User: The target is an EVE domain-containing protein from Alphaproteobacteria: MSSAPRAWAGASTSSKSWAQPDGSTYWDGVRNYQAANNMKKMKKGEKAFLYHSVTEKQIVGVMEVTREYYPDHTDASGRFGMVDVKPLAPVTRFVTLAQIKTESKLEDLALVRQSRLSVLPIAATHWKILCKMAGMKT

The starting antibody Fv, numbered sequentially along each chain, is: VH: QVQLVQSGAEVKKPGASVKVSCKAFGYTFTSFLIHWVRQAPGQGLEWVGWIFASNGLTNYAQKFQGRVTMTRDTSISTAYMELSRLRSDDTAVYYCARAGFFGGYLDIWGQGTMVTVSS VL: DIQMTQSPSSVSASVGDRVTIACRASESISNNLNWYQQRPGKAPQLLIYAASNLQSGVPSRFSGSGSGTDFTLTINSLQPEDFATYYCQQGMSSRLTFGGGTKLEIK

The predicted pose of the binder on its target:
Amino acid sequence: MSSAPRAWAGASTSSKSWAQPDGSTYWDGVRNYQAANNMKKMKKGEKAFLYHSVTEKQIVGVMEVTREYYPDHTDASGRFGMVDVKPLAPVTRFVTLAQIKTESKLEDLALVRQSRLSVLPIAATHWKILCKMAGMKT
Amino acid sequence: QVQLVQSGAEVKKPGASVKVSCKAFGYTFTSFLIHWVRQAPGQGLEWVGWIFASNGLTNYAQKFQGRVTMTRDTSISTAYMELSRLRSDDTAVYYCARAGFFGGYLDIWGQGTMVTVSS
Amino acid sequence: DIQMTQSPSSVSASVGDRVTIACRASESISNNLNWYQQRPGKAPQLLIYAASNLQSGVPSRFSGSGSGTDFTLTINSLQPEDFATYYCQQGMSSRLTFGGGTKLEIK
Repeated sequence: MSSAPRAWAGASTSSKSWAQPDGSTYWDGVRNYQAANNMKKMKKGEKAFLYHSVTEKQIVGVMEVTREYYPDHTDASGRFGMVDVKPLAPVTRFVTLAQIKTESKLEDLALVRQSRLSVLPIAATHWKILCKMAGMKT
Repeated sequence: QVQLVQSGAEVKKPGASVKVSCKAFGYTFTSFLIHWVRQAPGQGLEWVGWIFASNGLTNYAQKFQGRVTMTRDTSISTAYMELSRLRSDDTAVYYCARAGFFGGYLDIWGQGTMVTVSS
Repeated sequence: DIQMTQSPSSVSASVGDRVTIACRASESISNNLNWYQQRPGKAPQLLIYAASNLQSGVPSRFSGSGSGTDFTLTINSLQPEDFATYYCQQGMSSRLTFGGGTKLEIK
């Protein structure tokens, strides 16, 4: 039995720091157990929207998971990990949180309902809607 | 130090092509977009298109579609813009500029390349 | 594509003056509005991104405001080096568009 690749969204608190110079980069600093558990489910090759939180509050690009969950070297407790990602493409048009909130087909999206959750799964139907809003092909 | 350095000025006849280069220093070239923006003498800024250095994906302004080709050589951290079938109103300074992956603003600009098209 | 309208096209002012420059988008761009300064004979330089955030190294006399369709660049206490042309640019779409520019001249 095969399954469709899962899709994700990941939030960053700084737009400039995410645009890191090194291609693939680790996604550290997750200290929420729900976000960490979501991160553990990510598989190499799966896609994620990048969401810029705090200031912009918008989806800006698509990333790909390049390394599955491993210990976060910045976490002294040893309880949390990270994944590696690389940028695939900018979205053609940013999708703001305000736009997402006005779309009734996205009312159950965790990005809307769990604003403090930095890593969340995206259902295939939501992924398609967000791609259409972003001017992206699925 | 982060910078973009462009090739030198060009003088071309109508109907010819020009290829401008833009070499990146001081950052991971493949992690960013390069936009091309032109400015005719005494005029404002006009967007030409972008290339994503990692995979070569491009997007061109409608008025240049079919005449512009953007490429890159990741081994020398260099982006290129080629404009064909030149006409006198293509006379402009052509800038390359870097955008972060999110693509929204242009934080580093090349010095510009003057392209003059005259008969 | 998103059209950007910038006003005025030019303004004369004196050192020490306060100047405002307006930019309007043809549709909502949220806060995805950037400002650039271009001195004569030089490449543009980023001043402000995401409507109100100063780029590193930009003096605090520059500020930006607005959201949606209407945006303003303000320069408090003009200095001699501020006489330049200013452009707004929408980044909501990766297909960028610029305002027509505002030339700030010494009175």

All structures and mutation effects here are computed predictions, not measurements.

In the first round, does VH D107R favour or disfavour complex formation?

Advisor: Neither; predicted formation is unaffected. The mutation reverses a charge in CDR-H3, but neither aspartate nor arginine keeps a lasting contact with the target. The starting design remains the parent sequence.

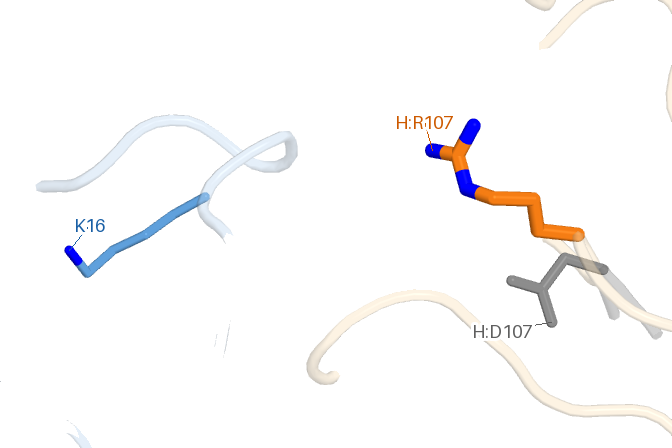
VH D107R with target K16, showing the old side chain in gray, the new one in orange and the target in blue. Dashes in these pictures mark polar contacts in a single prediction; a bond that most other predictions lack is treated as absent in the text.

User: Does VL Q55D make this a weaker binder?

Advisor: Not weaker, just equivalent in the predictions. This CDR-L2 position does not consistently touch the target as either glutamine or aspartate, so the added negative charge probably has little to act on. The mutation is not kept.

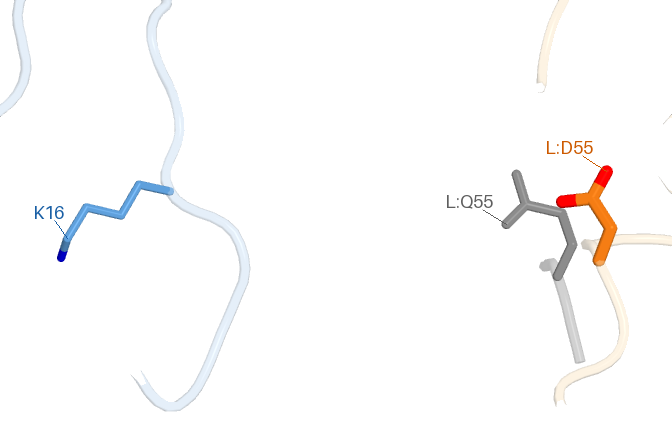
VL Q55D with target K16.

User: Is VH G104R an upgrade?

Advisor: Yes, a predicted upgrade, and it joins the parent sequence. Glycine at this CDR-H3 position only grazes target F94, whereas arginine lies against that ring and hydrogen-bonds to the backbone of V91 in the same target loop. Elsewhere, VL S94 gains packing against target T92, while VH L33 loses target P90 and VH F52 loses target L88. A side chain that helps cover the aromatic ring plausibly outweighs those losses.

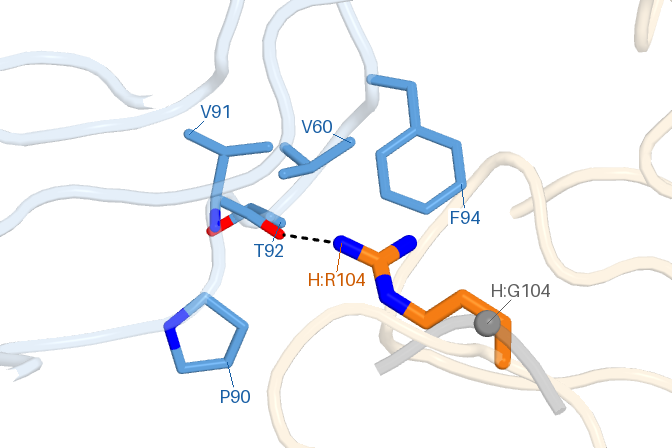
VH G104R with target V91, T92 and F94.

User: Is complex formation favoured or disfavoured by VH N55Y?

Advisor: Neither, according to the predictions, so asparagine stays. In CDR-H2, it hydrogen-bonds to the backbone of target L88, and tyrosine bonds to the backbone of neighbouring P87 instead. VH F102 also gains contact with target P87, while VL S93 loses its bond to the target T92 backbone. The exchanges appear to balance.

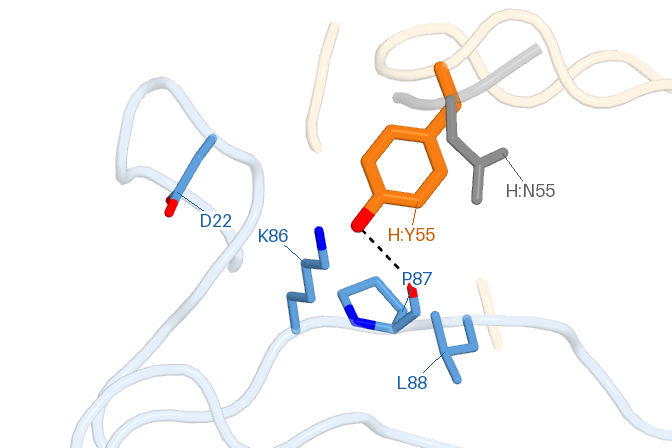
VH N55Y with target P87 and L88.

User: Can you tell me whether VH R104H weakens binding?

Advisor: It does not; predicted binding is about equal. Histidine still rests on target F94, although the bond to the target V91 backbone goes, as does the packing of VL S94 against target T92. This suggests that covering F94 matters more than the hydrogen bond. The parent sequence keeps arginine.

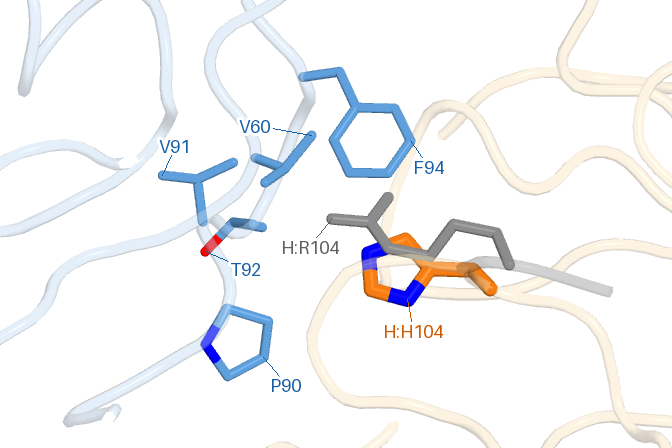
VH R104H with target V91, T92 and F94.

User: Is VH R104N an upgrade?

Advisor: No, more of a predicted sidegrade, and it is not kept. Asparagine retains target F94 and gives up the same contacts as histidine, while VH L33 regains target P90. Neither arginine's length nor its charge seems necessary here.

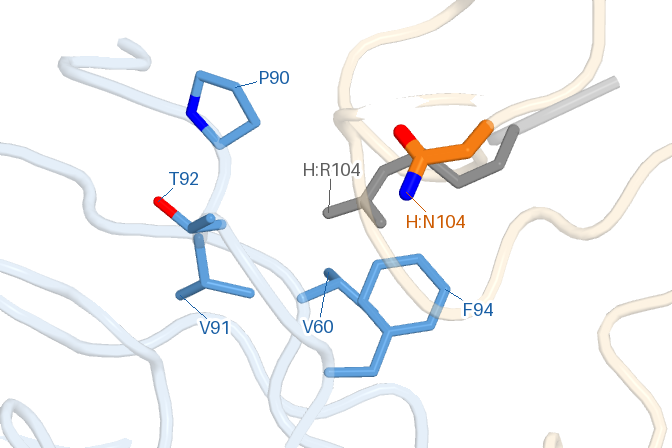
VH R104N with target P90, V91 and F94.

User: Does VH F102L favour or disfavour the complex?

Advisor: Neither; the complex is expected to form about as well. This CDR-H3 phenylalanine sits against target W18, L50, H52, V60 and G61, a largely nonpolar patch built mostly from strands. Leucine loses W18 and G61 but reaches the rest, so another sizeable hydrophobic side chain appears adequate. Phenylalanine stays.

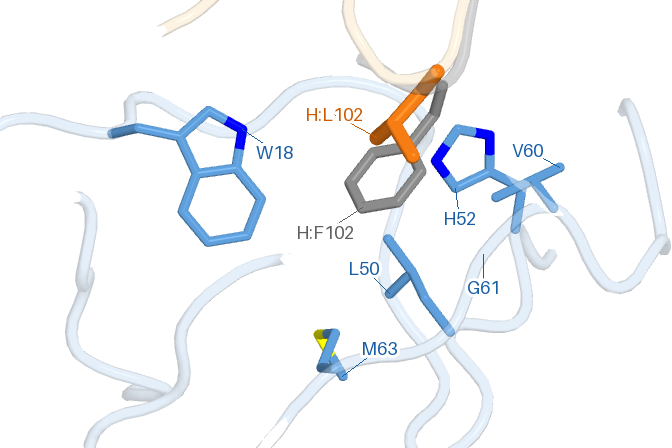
VH F102L with target W18, L50, H52, V60 and G61.

User: Would VH G103R make the antibody a weaker binder?

Advisor: Not weaker; it is predicted to be stronger, in fact. Glycine at this CDR-H3 position has no persistent partner, while arginine leans on target H52 and forms a salt bridge with the target loop residue E56. Those contacts may help, and replacing a flexible glycine may also steady CDR-H3. The parent sequence now carries VH G103R/G104R.

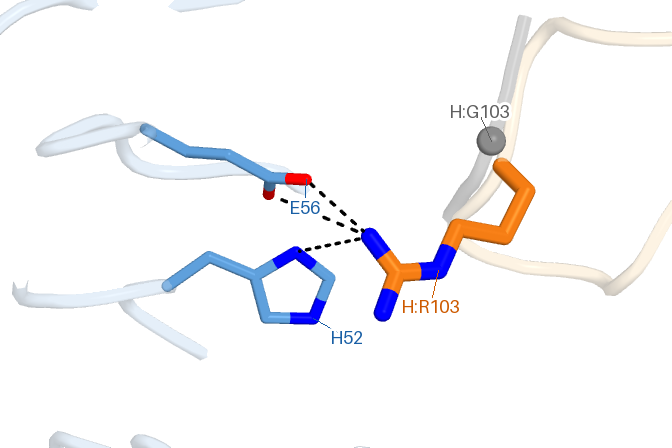
VH G103R with target H52 and E56.

User: Is VL M92Y an upgrade?

Advisor: No, it is a sidegrade in the predictions. This CDR-L3 methionine touches target F94 and pairs with it through a backbone-to-backbone hydrogen bond. Tyrosine preserves both interactions, adds packing against target R93, and makes further hydrogen bonds to the F94 backbone and to Q99 in a target helix. Meanwhile, VH L57 loses target A89. The added contacts bring no clear benefit, and methionine stays.

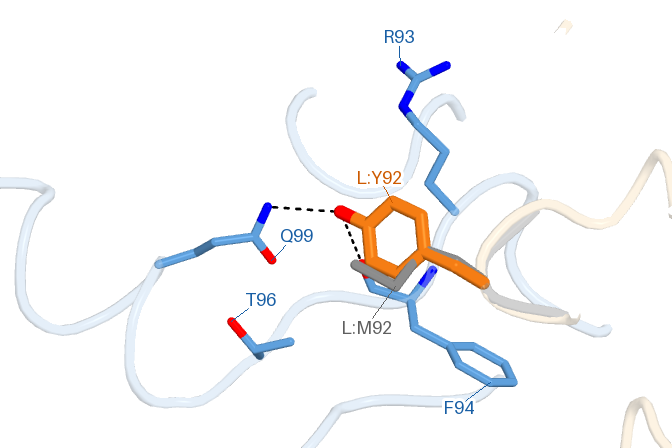
VL M92Y with target R93, F94 and Q99.

User: With VH R103 now present, does VH R104N favour or disfavour complex formation?

Advisor: Neither; predicted formation is again unaffected. Asparagine holds on to target F94 and loses the bond to the V91 backbone. VL R95 replaces VL S94 in packing against target T92, and the salt bridge from VH R103 to target E56 disappears, hinting that it is dispensable. The parent sequence is unchanged.

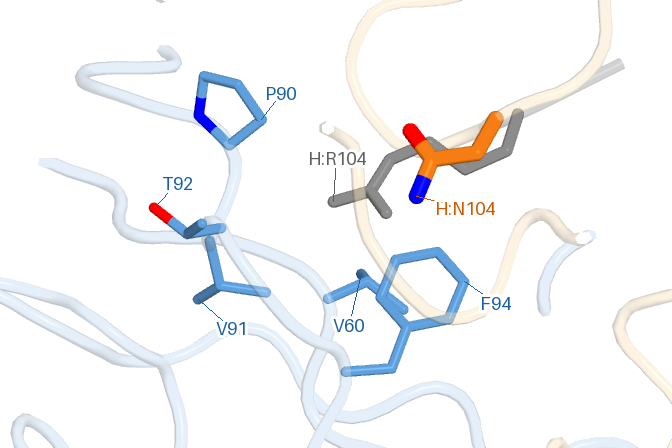
VH R104N with target V91, T92 and F94.

User: Does VL M92R make it a weaker binder?

Advisor: Yes, a weaker binder by prediction, so the mutation is dropped. Arginine keeps methionine's packing and backbone pairing with target F94 and, like tyrosine, adds hydrogen bonds to that backbone and to target Q99. Unlike either neutral residue, however, it brings a positive charge close to target R93. Repulsion is the likely cost.

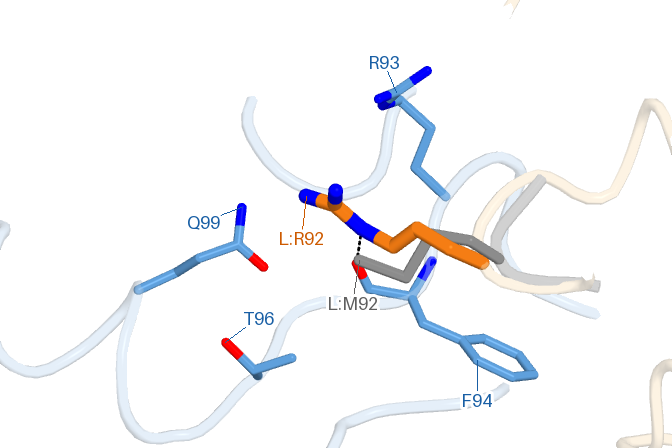
VL M92R with target R93, F94 and Q99.

User: Is VH F101V an upgrade?

Advisor: Yes, a computed upgrade. In the parent sequence, this CDR-H3 phenylalanine contacts target P87, while valine reaches both P87 and W18. VH R103 also gains a hydrogen bond to target S15. The smaller hydrophobic side chain may let the loop settle more snugly. VH F101V/G103R/G104R goes forward.

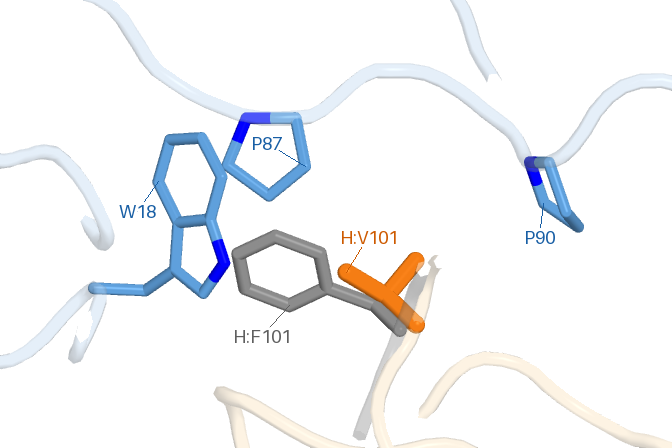
VH F101V with target W18, P87 and P90.

User: Is complex formation favoured or disfavoured by VH F102A?

Advisor: Disfavoured, the predictions say. By this round, the phenylalanine spans target W18, L50, V60, G61, M63, P87 and P90, of which alanine retains only V60. VH V101 picks up target P90, but VH R103 loses its bond to target S15. A methyl group probably leaves too much of the nonpolar patch uncovered, and phenylalanine stays.

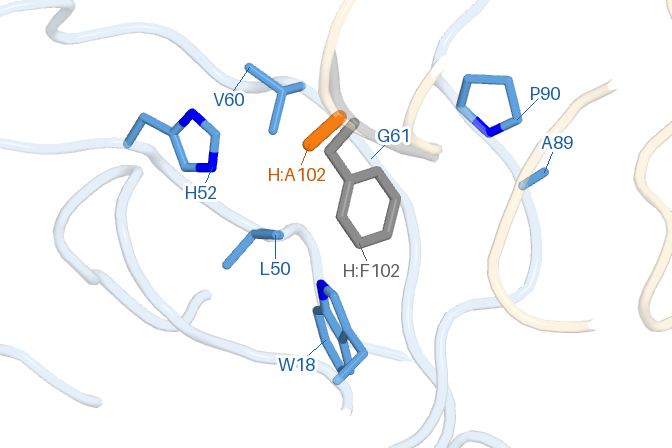
VH F102A with target W18, L50, V60, G61 and P90.

User: Can you tell me if VH R103S weakens binding?

Advisor: No, modelled binding is equivalent. Arginine hydrogen-bonds to target S15 and H52, rests against H52 and pairs with E56, whereas serine has no stable target contact. The contacts do not explain the tie. Since both residues serve, the earlier gain here may owe more to replacing glycine than to the salt bridge. The parent sequence retains arginine.

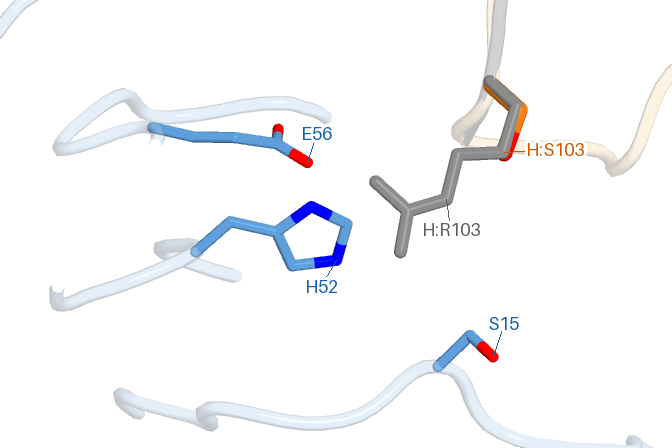
VH R103S with target S15, H52 and E56.

User: Is VH F102V an upgrade?

Advisor: No, a large predicted downgrade, and it is discarded. Like alanine, valine keeps only target V60 from the ring's broad footprint. VH V101 trades target P87 for P90, and hydrogen bonds are lost from VH R103 to target H52 and from VL N32 to target Q58, although VL S93 gains one to the target T92 backbone. Size alone cannot explain a heavier loss than with alanine. Valine branches right beside the backbone, unlike leucine, and may also distort the loop.

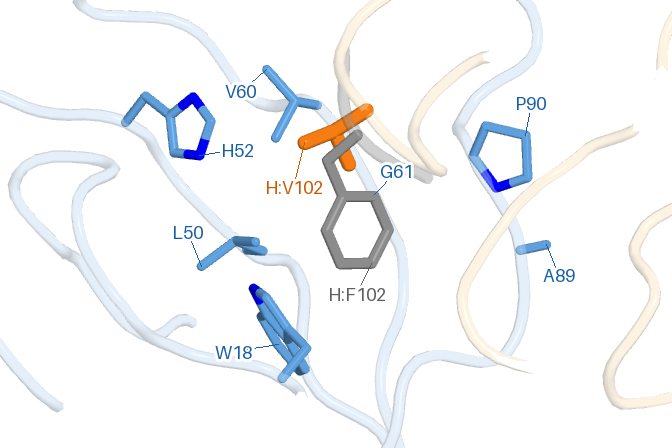
VH F102V with target W18, L50, H52, V60 and P90.

User: Does VH F52M favour or disfavour the complex?

Advisor: Neither; computed formation is about the same. Methionine covers target P87 and L88 just as this CDR-H2 phenylalanine does, and VH S31 gains a hydrogen bond to the target S17 backbone. Nonpolar bulk seems sufficient without a ring. The parent sequence stays as it is.

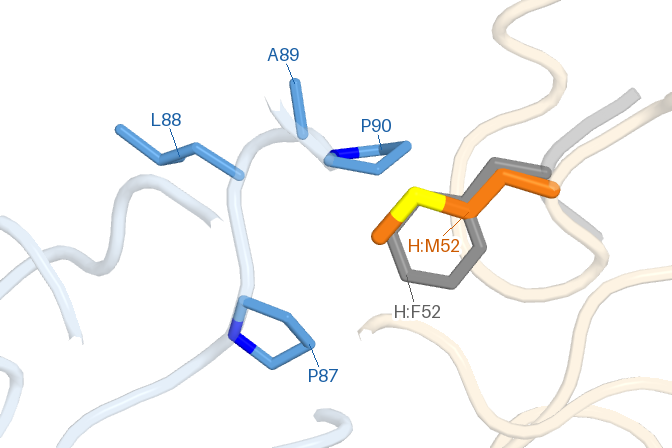
VH F52M with target P87 and L88.

User: Does VL N32R make this a weaker binder?

Advisor: Yes, it is predicted to be far weaker, and asparagine stays. This CDR-L1 residue hydrogen-bonds to target Q58 and touches target F94. Arginine does both and adds a salt bridge to target E56. However, VH F102 loses target M63, and VH R103 exchanges its bonds to target S15 and H52 for one to the S14 backbone. The longer, charged side chain may unsettle CDR-H3 by approaching the same glutamate as VH R103, though the contacts do not fully account for so large a drop.

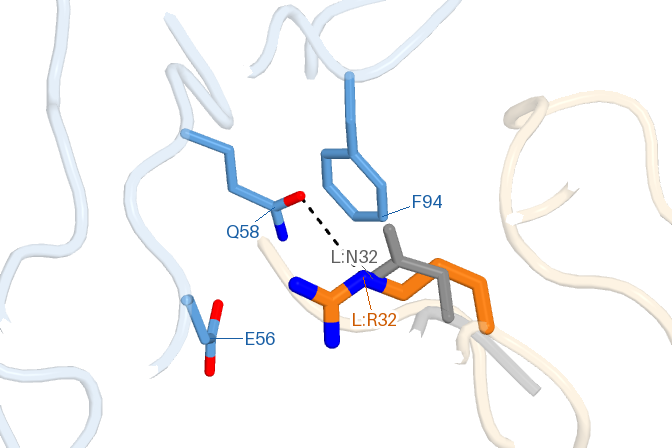
VL N32R with target E56, Q58 and F94.

User: Which design ranks best overall?

Advisor: VH F101V/G103R/G104R, with VL unchanged. It ranks far above the start in the predictions, and its interface is modelled with confidence.

Its sequence is: VH: QVQLVQSGAEVKKPGASVKVSCKAFGYTFTSFLIHWVRQAPGQGLEWVGWIFASNGLTNYAQKFQGRVTMTRDTSISTAYMELSRLRSDDTAVYYCARAGVFRRYLDIWGQGTMVTVSS VL: DIQMTQSPSSVSASVGDRVTIACRASESISNNLNWYQQRPGKAPQLLIYAASNLQSGVPSRFSGSGSGTDFTLTINSLQPEDFATYYCQQGMSSRLTFGGGTKLEIK

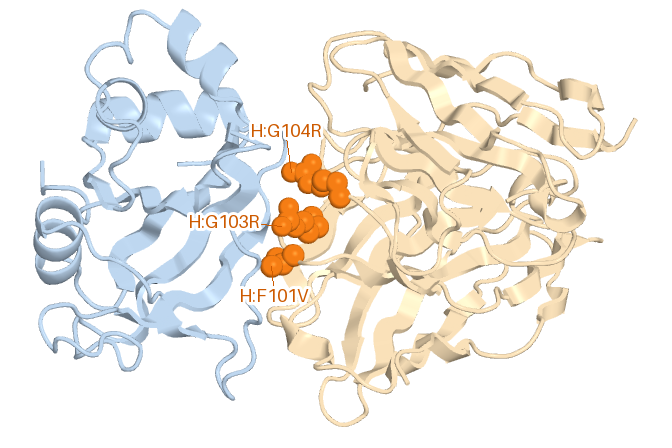
The whole complex, with the target in pale blue, the binder in pale orange and the VH F101V/G103R/G104R side chains as orange spheres.

User: What does this target want from a binder?

Advisor: The predictions favour a large hydrophobic residue at VH 102 to cover the patch around target W18, L50 and V60. Phenylalanine serves, and leucine matches it in an earlier parent sequence. Beside it, VH 101 does better with compact valine, against target W18 and P87.

They also favour side chains over glycine at VH 103 and 104, with no clear need for charge. Arginine or serine suits 103, while arginine, histidine or asparagine at 104 can cover target F94.

Around this core, VH W50, F52, N55 and L57 line the target strand from P87 to P90, with methionine tolerated at 52 and tyrosine at 55. VL M92 and S94 pair with the backbone of target F94 and T92, VL E27 forms a salt bridge with target R93, and the small, neutral VL N32 bonds to target Q58.

The predictions argue against alanine or especially valine at VH 102, a positive charge at VL 92 beside target R93, and arginine at VL 32, even though it offers a new salt bridge.